# Nanobody replacements against a Thermoprotei transcription elongation factor

Target, a transcription elongation factor from Thermoprotei (possibly one domain of it): MGRRRKKYKKVIRKVRRIPSVFQCPNCGSRSLTIEFNKGFDEEGRKIAVIRCGTCGLRAEMHVPEIYETVDVYGKFIDRFTEGTIEITFVKKVEEEVPEFTGEI

Starting nanobody, numbered sequentially along the chain: EVQLVESGGGQVETGGSLRLSCQASGSTSSILIMAWFRQRPGKEREFVATILVKTDKRTYGSSVKGRFTISRDNAKSTVYLQMNSLKPEDTAVYYCYAFTRGDVSWGQGTQVTVSS

Predicted structure:
Amino acid sequence: MGRRRKKYKKVIRKVRRIPSVFQCPNCGSRSLTIEFNKGFDEEGRKIAVIRCGTCGLRAEMHVPEIYETVDVYGKFIDRFTEGTIEITFVKKVEEEVPEFTGEI
Amino acid sequence: EVQLVESGGGQVETGGSLRLSCQASGSTSSILIMAWFRQRPGKEREFVATILVKTDKRTYGSSVKGRFTISRDNAKSTVYLQMNSLKPEDTAVYYCYAFTRGDVSWGQGTQVTVSS
């Protein structure tokens, strides 16, 4: 059962979480991740959540079901650079940092 | 390709001010975002300020918000960082950054040293 082959035209099931790390346009770090939420909007589009682990950038986009993370990234860059997407920043929480040596 | 050259770094006392400049050359019409980053001694490079070329929308890191101001001169393809109320923890090498679609360019950096 170690087969890697995915059949073409398969319906993309929600549980496939393929890590995708992209360059963040806001901070330049390779910390931008894109994940798809469960569920769809009223027009059958899926919801992509875009987050940067370095600067805390967060955005959401409603995209066609066939979009993969690379397609979302391209569209996000378009809208980010045009200023046509709402951006929020997740506040860094500093809690219990008693001895964070050797951790990253 | 885009080339970036920073200038304006130097030494200043706590509470002082400096203004950094970054001049872009090459394919400057392809630049979508310009920004400033810094690398403090022994630390990772961190975000300081960003400006979107098309809309002039500006974003700042929390540690510099209210003290630093990013701006640019459209005619010269130049971006600036005005740094006020400088603190010793602002001591770092400051890097200019330009984002084109799918590519990033960095300057070589300019040293800023804030003395006690």

All structures here were computed, so every effect on binding is a prediction rather than a measurement.

## D103→G

The first candidate replaced the binder's CDR3 residue D103, which had no steady target contact. With D103→G in place, the binder was predicted to bind more tightly, and it became the reference, the best design so far. G103 only grazed target Q23, but binder Y97 gained a hydrogen bond to the target's G28 backbone. Glycine may have let the loop settle closer.

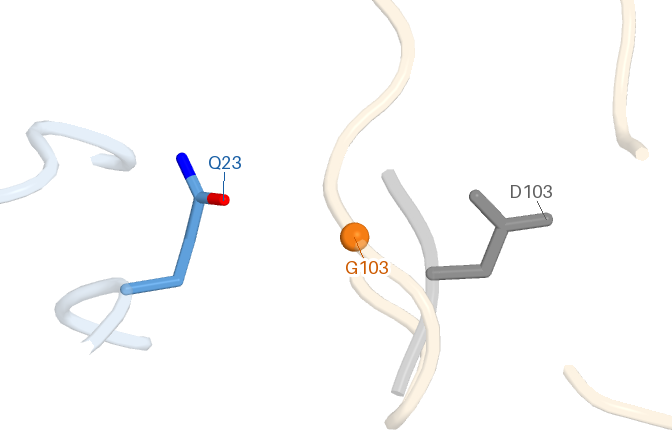
D103→G beside target Q23, with the old side chain gray, the new one orange and target residues blue. Here and below, any dashes link polar atoms that lie close in one sampled model; a bond that most other predictions lack is treated as absent in the text.

## T59→I and F99→Y

In the reference, binder T59 (CDR2) made no lasting contact, while F99 (CDR3) lay against target P25 and I77. Evaluated together, T59→I and F99→Y helped predicted binding, and both were kept. I59 reached target F80 and F89, and Y99 retained P25. The pose shifted, bringing binder framework residues F37 and F47 against target N26. Added hydrophobic contact plausibly helped, though this candidate could not apportion the credit.

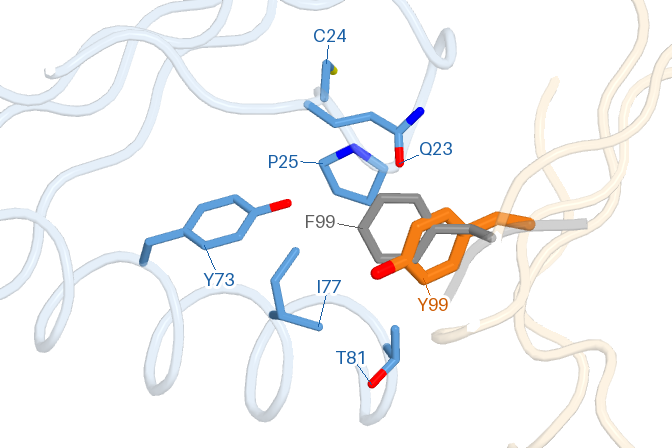
F99→Y near target P25, I77 and T81.

## Y97→F

Binder Y97 (CDR3) rested along target P25 through G28 and hydrogen-bonded to the P25 and G28 backbone. The sequence containing Y97→F bound far more loosely in the model and was dropped. The ring still met target N26, C27 and G28, but both hydrogen bonds vanished, suggesting that the hydroxyl anchored this loop.

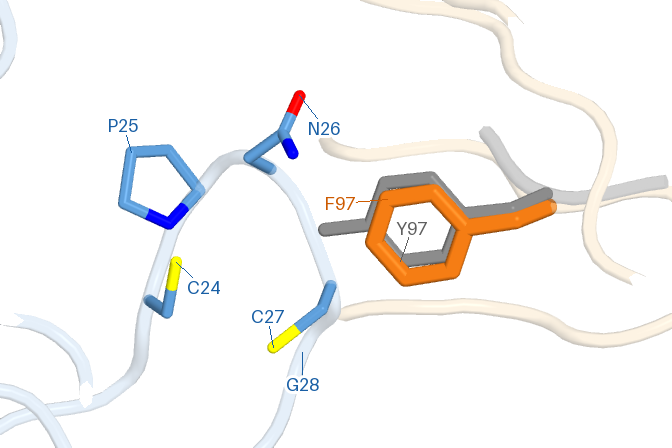
Y97→F against target C24 through G28.

## K57→Q

Binder K57 (CDR2) leaned on target G83. The K57→Q mutant looked like a large step backward in predicted binding and was set aside. Glutamine scarcely reached G83, although binder K54 picked up target E82. Lysine's length or charge may have mattered, but so small a contact change did not explain the size of the loss.

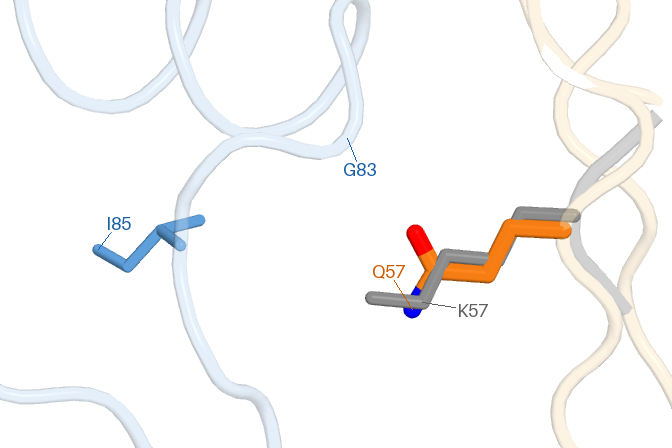
K57→Q near target G83 and I85.

## T55→N

Binder T55 (CDR2) only brushed target E82. When T55→N entered the reference, predicted binding improved, and the replacement stayed. N55 hydrogen-bonded to the E82 backbone, and binder K54 settled against the same residue. The amide probably reached a backbone group that threonine's shorter hydroxyl could not.

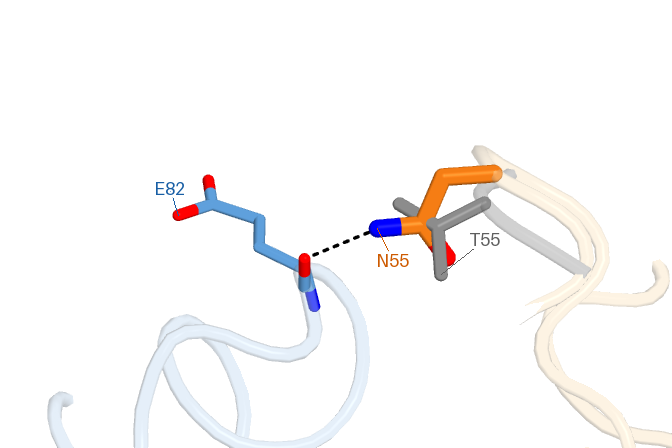
T55→N beside target E82.

## K54→V and N55→Y

Both CDR2 residues engaged target E82, K54 by packing and N55 through its hydrogen bond. With K54→V and N55→Y, the computed verdict was severe impairment, and neither was kept. No reliable pose emerged. Losing a positive charge beside glutamate, or trading a small amide for a bulky ring, could each have been responsible.

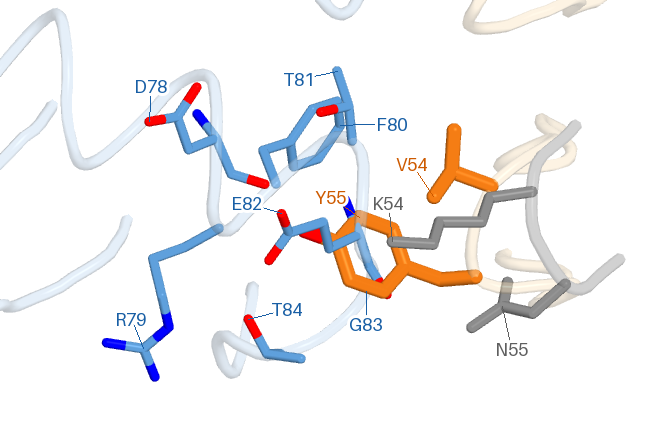
K54→V and N55→Y overlaid on the earlier pose, near target T81, E82 and G83.

## Y97→F with N55 present

Binder Y97 still held its hydrogen bonds to the target's P25 and G28 backbone. With Y97→F in place, the binder was predicted to bind far more loosely, so tyrosine stayed. The pose moved and F97 touched only target N26, while binder F37, K57 and I59 each lost a contact. The hydroxyl apparently helped position the whole binder.

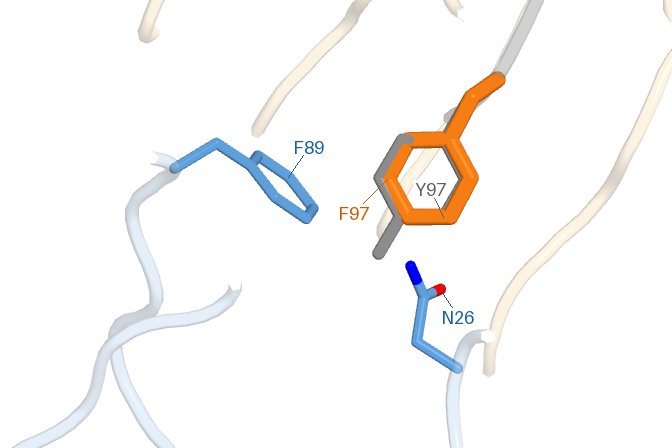
Y97→F near target N26 and F89, with the old binder overlaid on the new pose.

## Y99→F

Binder Y99 sat against target P25. Evaluated alone, the reversion Y99→F badly hurt predicted binding and was rejected. F99 regained target I77, but binder F37, F47 and K57 lost contacts with target N26, F89 and G83, respectively. Although no hydrogen bond was identified for it, the hydroxyl seemed to favor a seating that served these other residues.

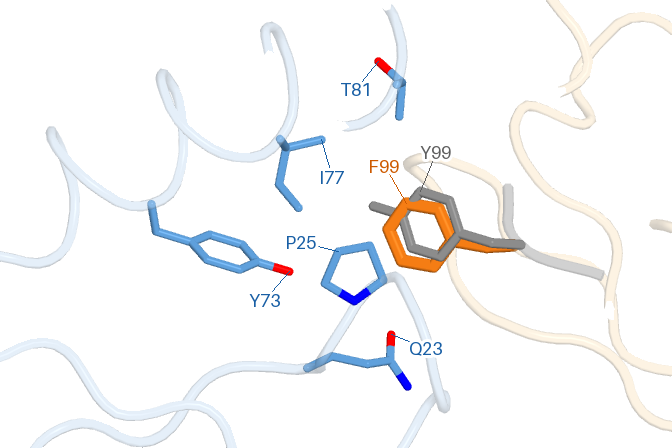
Y99→F near target P25, I77 and T81.

## I33→F

Binder I33 (CDR1) nestled against target P25, F80 and T81. The sequence containing I33→F was predicted to bind much more weakly and was discarded. It yielded no dependable pose, perhaps because the ring was too large for the space.

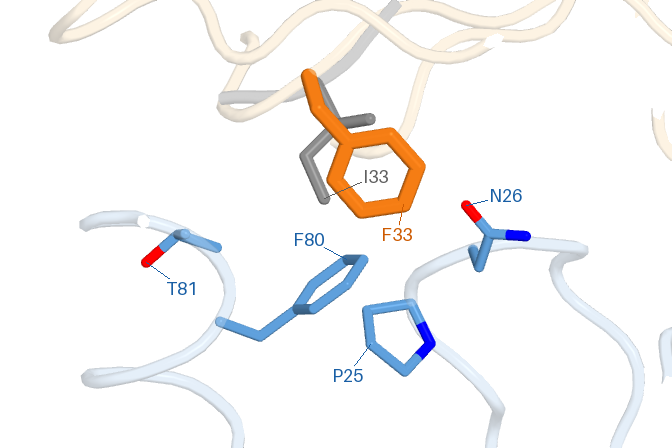
I33→F overlaid on the earlier pose, among target P25, F80 and T81.

## I33→V

This candidate shortened the same binder residue, which touched target P25, F80 and T81. The I33→V mutant looked like a wash in the predictions, and isoleucine stayed. Valine kept only F80, but binder L52 also closed onto F80, possibly compensating. The site seemed to tolerate shrinking better than enlarging.

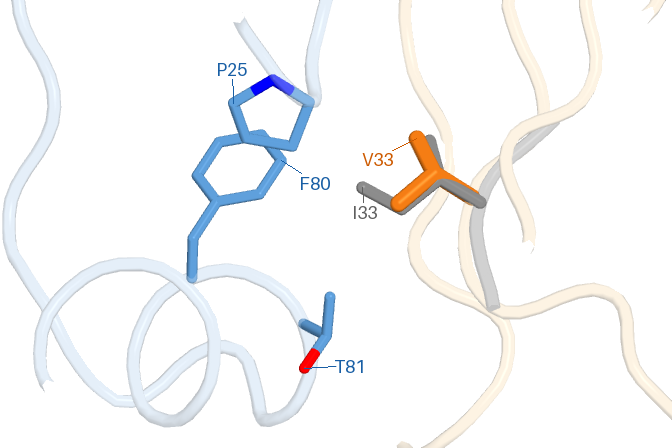
I33→V among target P25, F80 and T81.

## L32→I

Binder L32 (CDR1) rested on target T81. When L32→I was introduced, predicted binding declined sharply, and the reference stood. The model gave no trustworthy pose to explain why. Branching nearer the backbone may have disturbed the loop's shape.

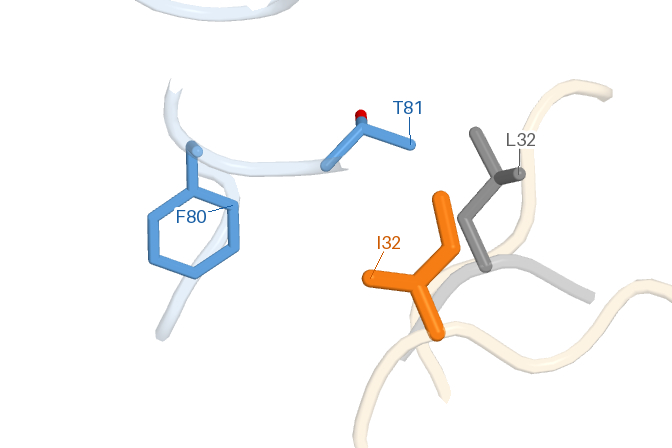
L32→I near target F80 and T81.

## I59→T

Binder I59 lay against target F80 and F89. For the reversion I59→T, the predicted verdict was major impairment, so isoleucine remained. The binder could not be placed with confidence. A smaller, polar side chain probably covered these aromatic rings poorly.

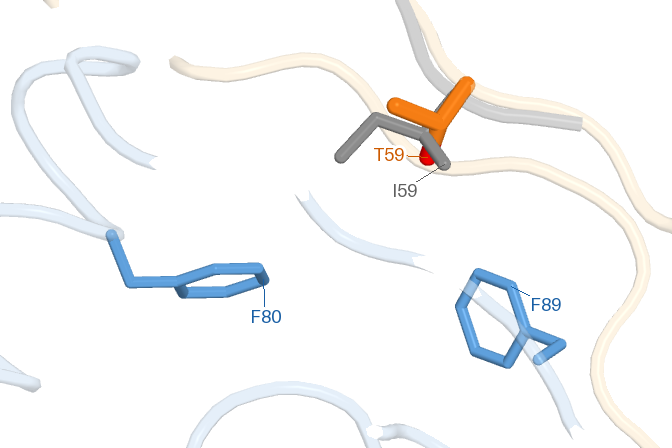
I59→T overlaid on the earlier pose, beside target F80 and F89.

## L52→I

Binder L52 (CDR2) skimmed target F80 through G83. With L52→I in place, the binder was expected to bind more tightly, and this became the reference. I52 packed against target F80, T81 and G83. Binder N55 added a hydrogen bond to the target's G83 backbone, and binder I59 traded target F80 for I87. Isoleucine's branching apparently fitted the end of this helix better.

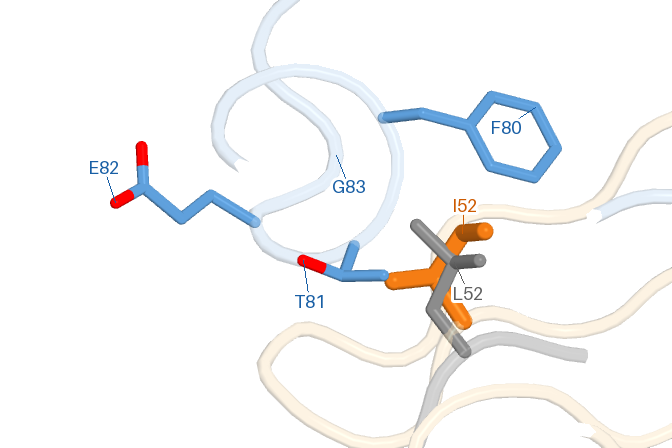
L52→I against target F80 through G83.

## I59→T and Y99→F

Binder I59 now contacted target I87 and F89, and binder Y99 met target P25 and T81. Evaluated together, I59→T and Y99→F greatly hurt predicted binding and were dropped. T59 had no stable contact, F99 exchanged T81 for I77, and the shifted pose pulled binder F37 and F47 off target N26. A new salt bridge from binder K54 to target E82 evidently could not compensate.

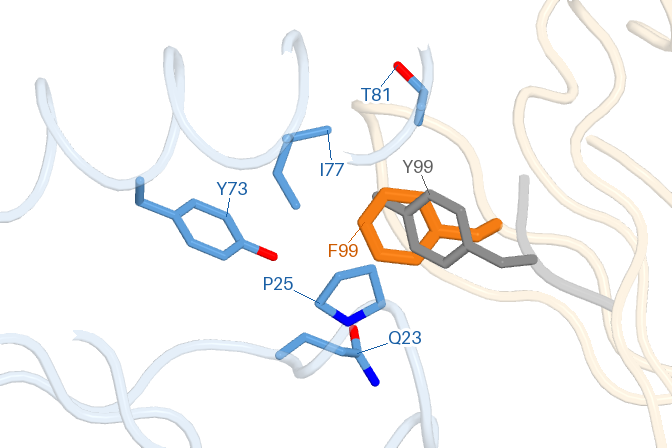
Y99→F near target P25, I77 and T81.

## I52→N and K57→E

Binder I52 covered target F80, T81 and G83, while binder K57 touched G83 and hydrogen-bonded to the target's I85 backbone. The sequence containing I52→N and K57→E bound far more loosely in the model and was abandoned. No credible pose was found. Either the lost hydrophobic surface or the charge reversal near target E82 and E86 could have caused this.

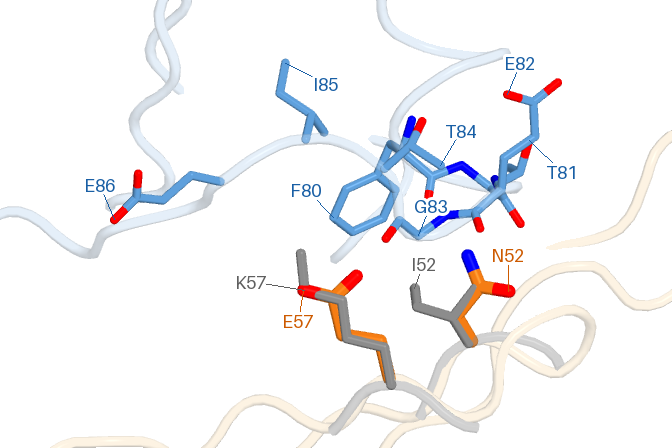
I52→N and K57→E overlaid on the earlier pose, along target F80 through E86.

## Y99→F and R101→Y

In CDR3, Y99 lay on target P25 and T81, and R101 formed a salt bridge with target D78. The Y99→F, R101→Y mutant looked like a large predicted setback and was not kept. F99 retained both contacts and added target I77, while Y101 found no steady partner. Y99→F had already been costly alone, so the broken salt bridge could not be singled out.

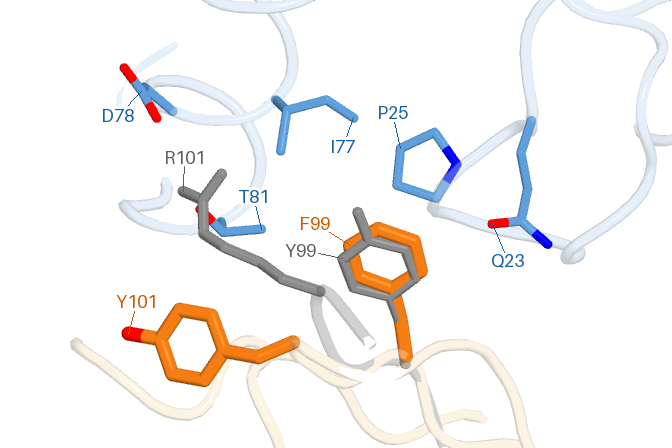
Y99→F and R101→Y near target P25, I77 and D78.

## I52→R

Binder I52 fitted against target F80, T81 and G83. When I52→R was introduced, predicted binding fell steeply, and isoleucine stayed. Arginine hydrogen-bonded to the F80 backbone, but binder K54, N55 and K57 lost their links to target E82, G83 and I85, respectively. K57 bonded to the G83 backbone instead. The long, charged side chain likely displaced its neighbors.

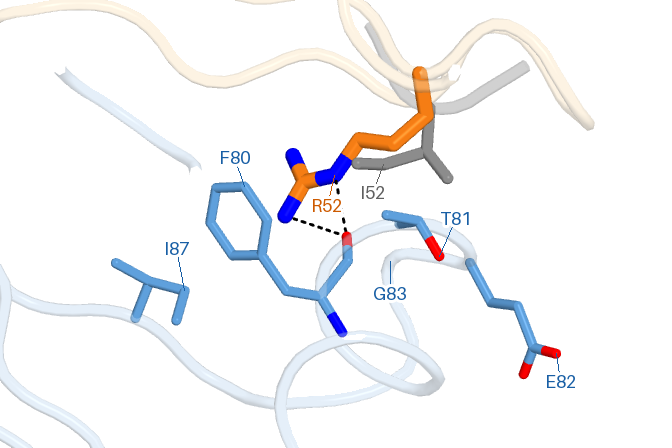
I52→R near target F80, T81 and G83.

## R101→N

Binder R101 paired with target D78. For R101→N, the computed verdict was essentially no change, and the reference kept arginine. N101 made no persistent contact, suggesting that the salt bridge contributed little, as is common for solvent-exposed charge pairs.

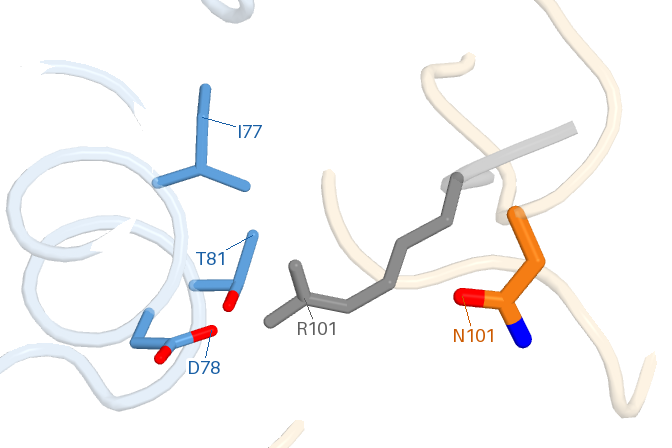
R101→N near target I77, D78 and T81.

## What the predictions favor

The best design carried L52→I, T55→N, T59→I, F99→Y and D103→G. It was predicted to bind far better than the start, with a confidently modeled interface.

Final nanobody: EVQLVESGGGQVETGGSLRLSCQASGSTSSILIMAWFRQRPGKEREFVATIIVKNDKRIYGSSVKGRFTISRDNAKSTVYLQMNSLKPEDTAVYYCYAYTRGGVSWGQGTQVTVSS

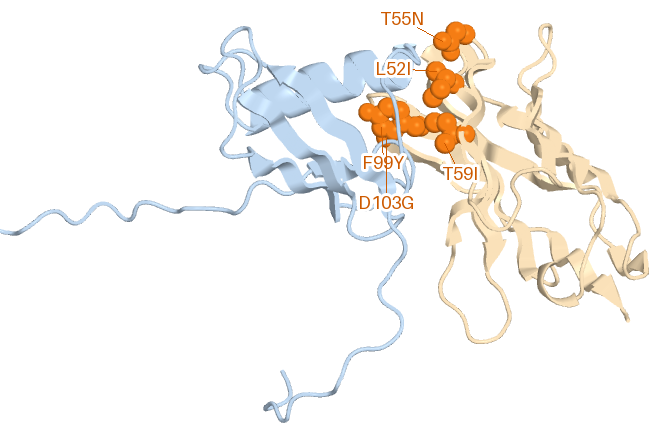
The final complex, with the target pale blue, the binder pale orange and side chains differing from the start as orange spheres.

At the target's P25–G28 loop, the predictions favored tyrosine at binder position 97 for backbone hydrogen bonds and at 99 for packing on P25, supported by framework F37 and F47. Glycine suited nearby position 103.

The target's F80, T81, I87 and F89 called for well-fitted aliphatic side chains on the binder: leucine at 32, isoleucine or valine at 33, and isoleucine at 52 and 59. The target backbone at E82, G83 and I85 suited polar partners, namely binder N55 and K57. The salt bridge to target D78 appeared dispensable.

The predictions argued against removing the hydroxyl from binder Y97 or Y99, putting phenylalanine at 33 or arginine at 52, and using glutamine at 57 or threonine at 59. Even leucine and isoleucine were not interchangeable, since the same swap helped predicted binding at 52 and badly hurt it at 32.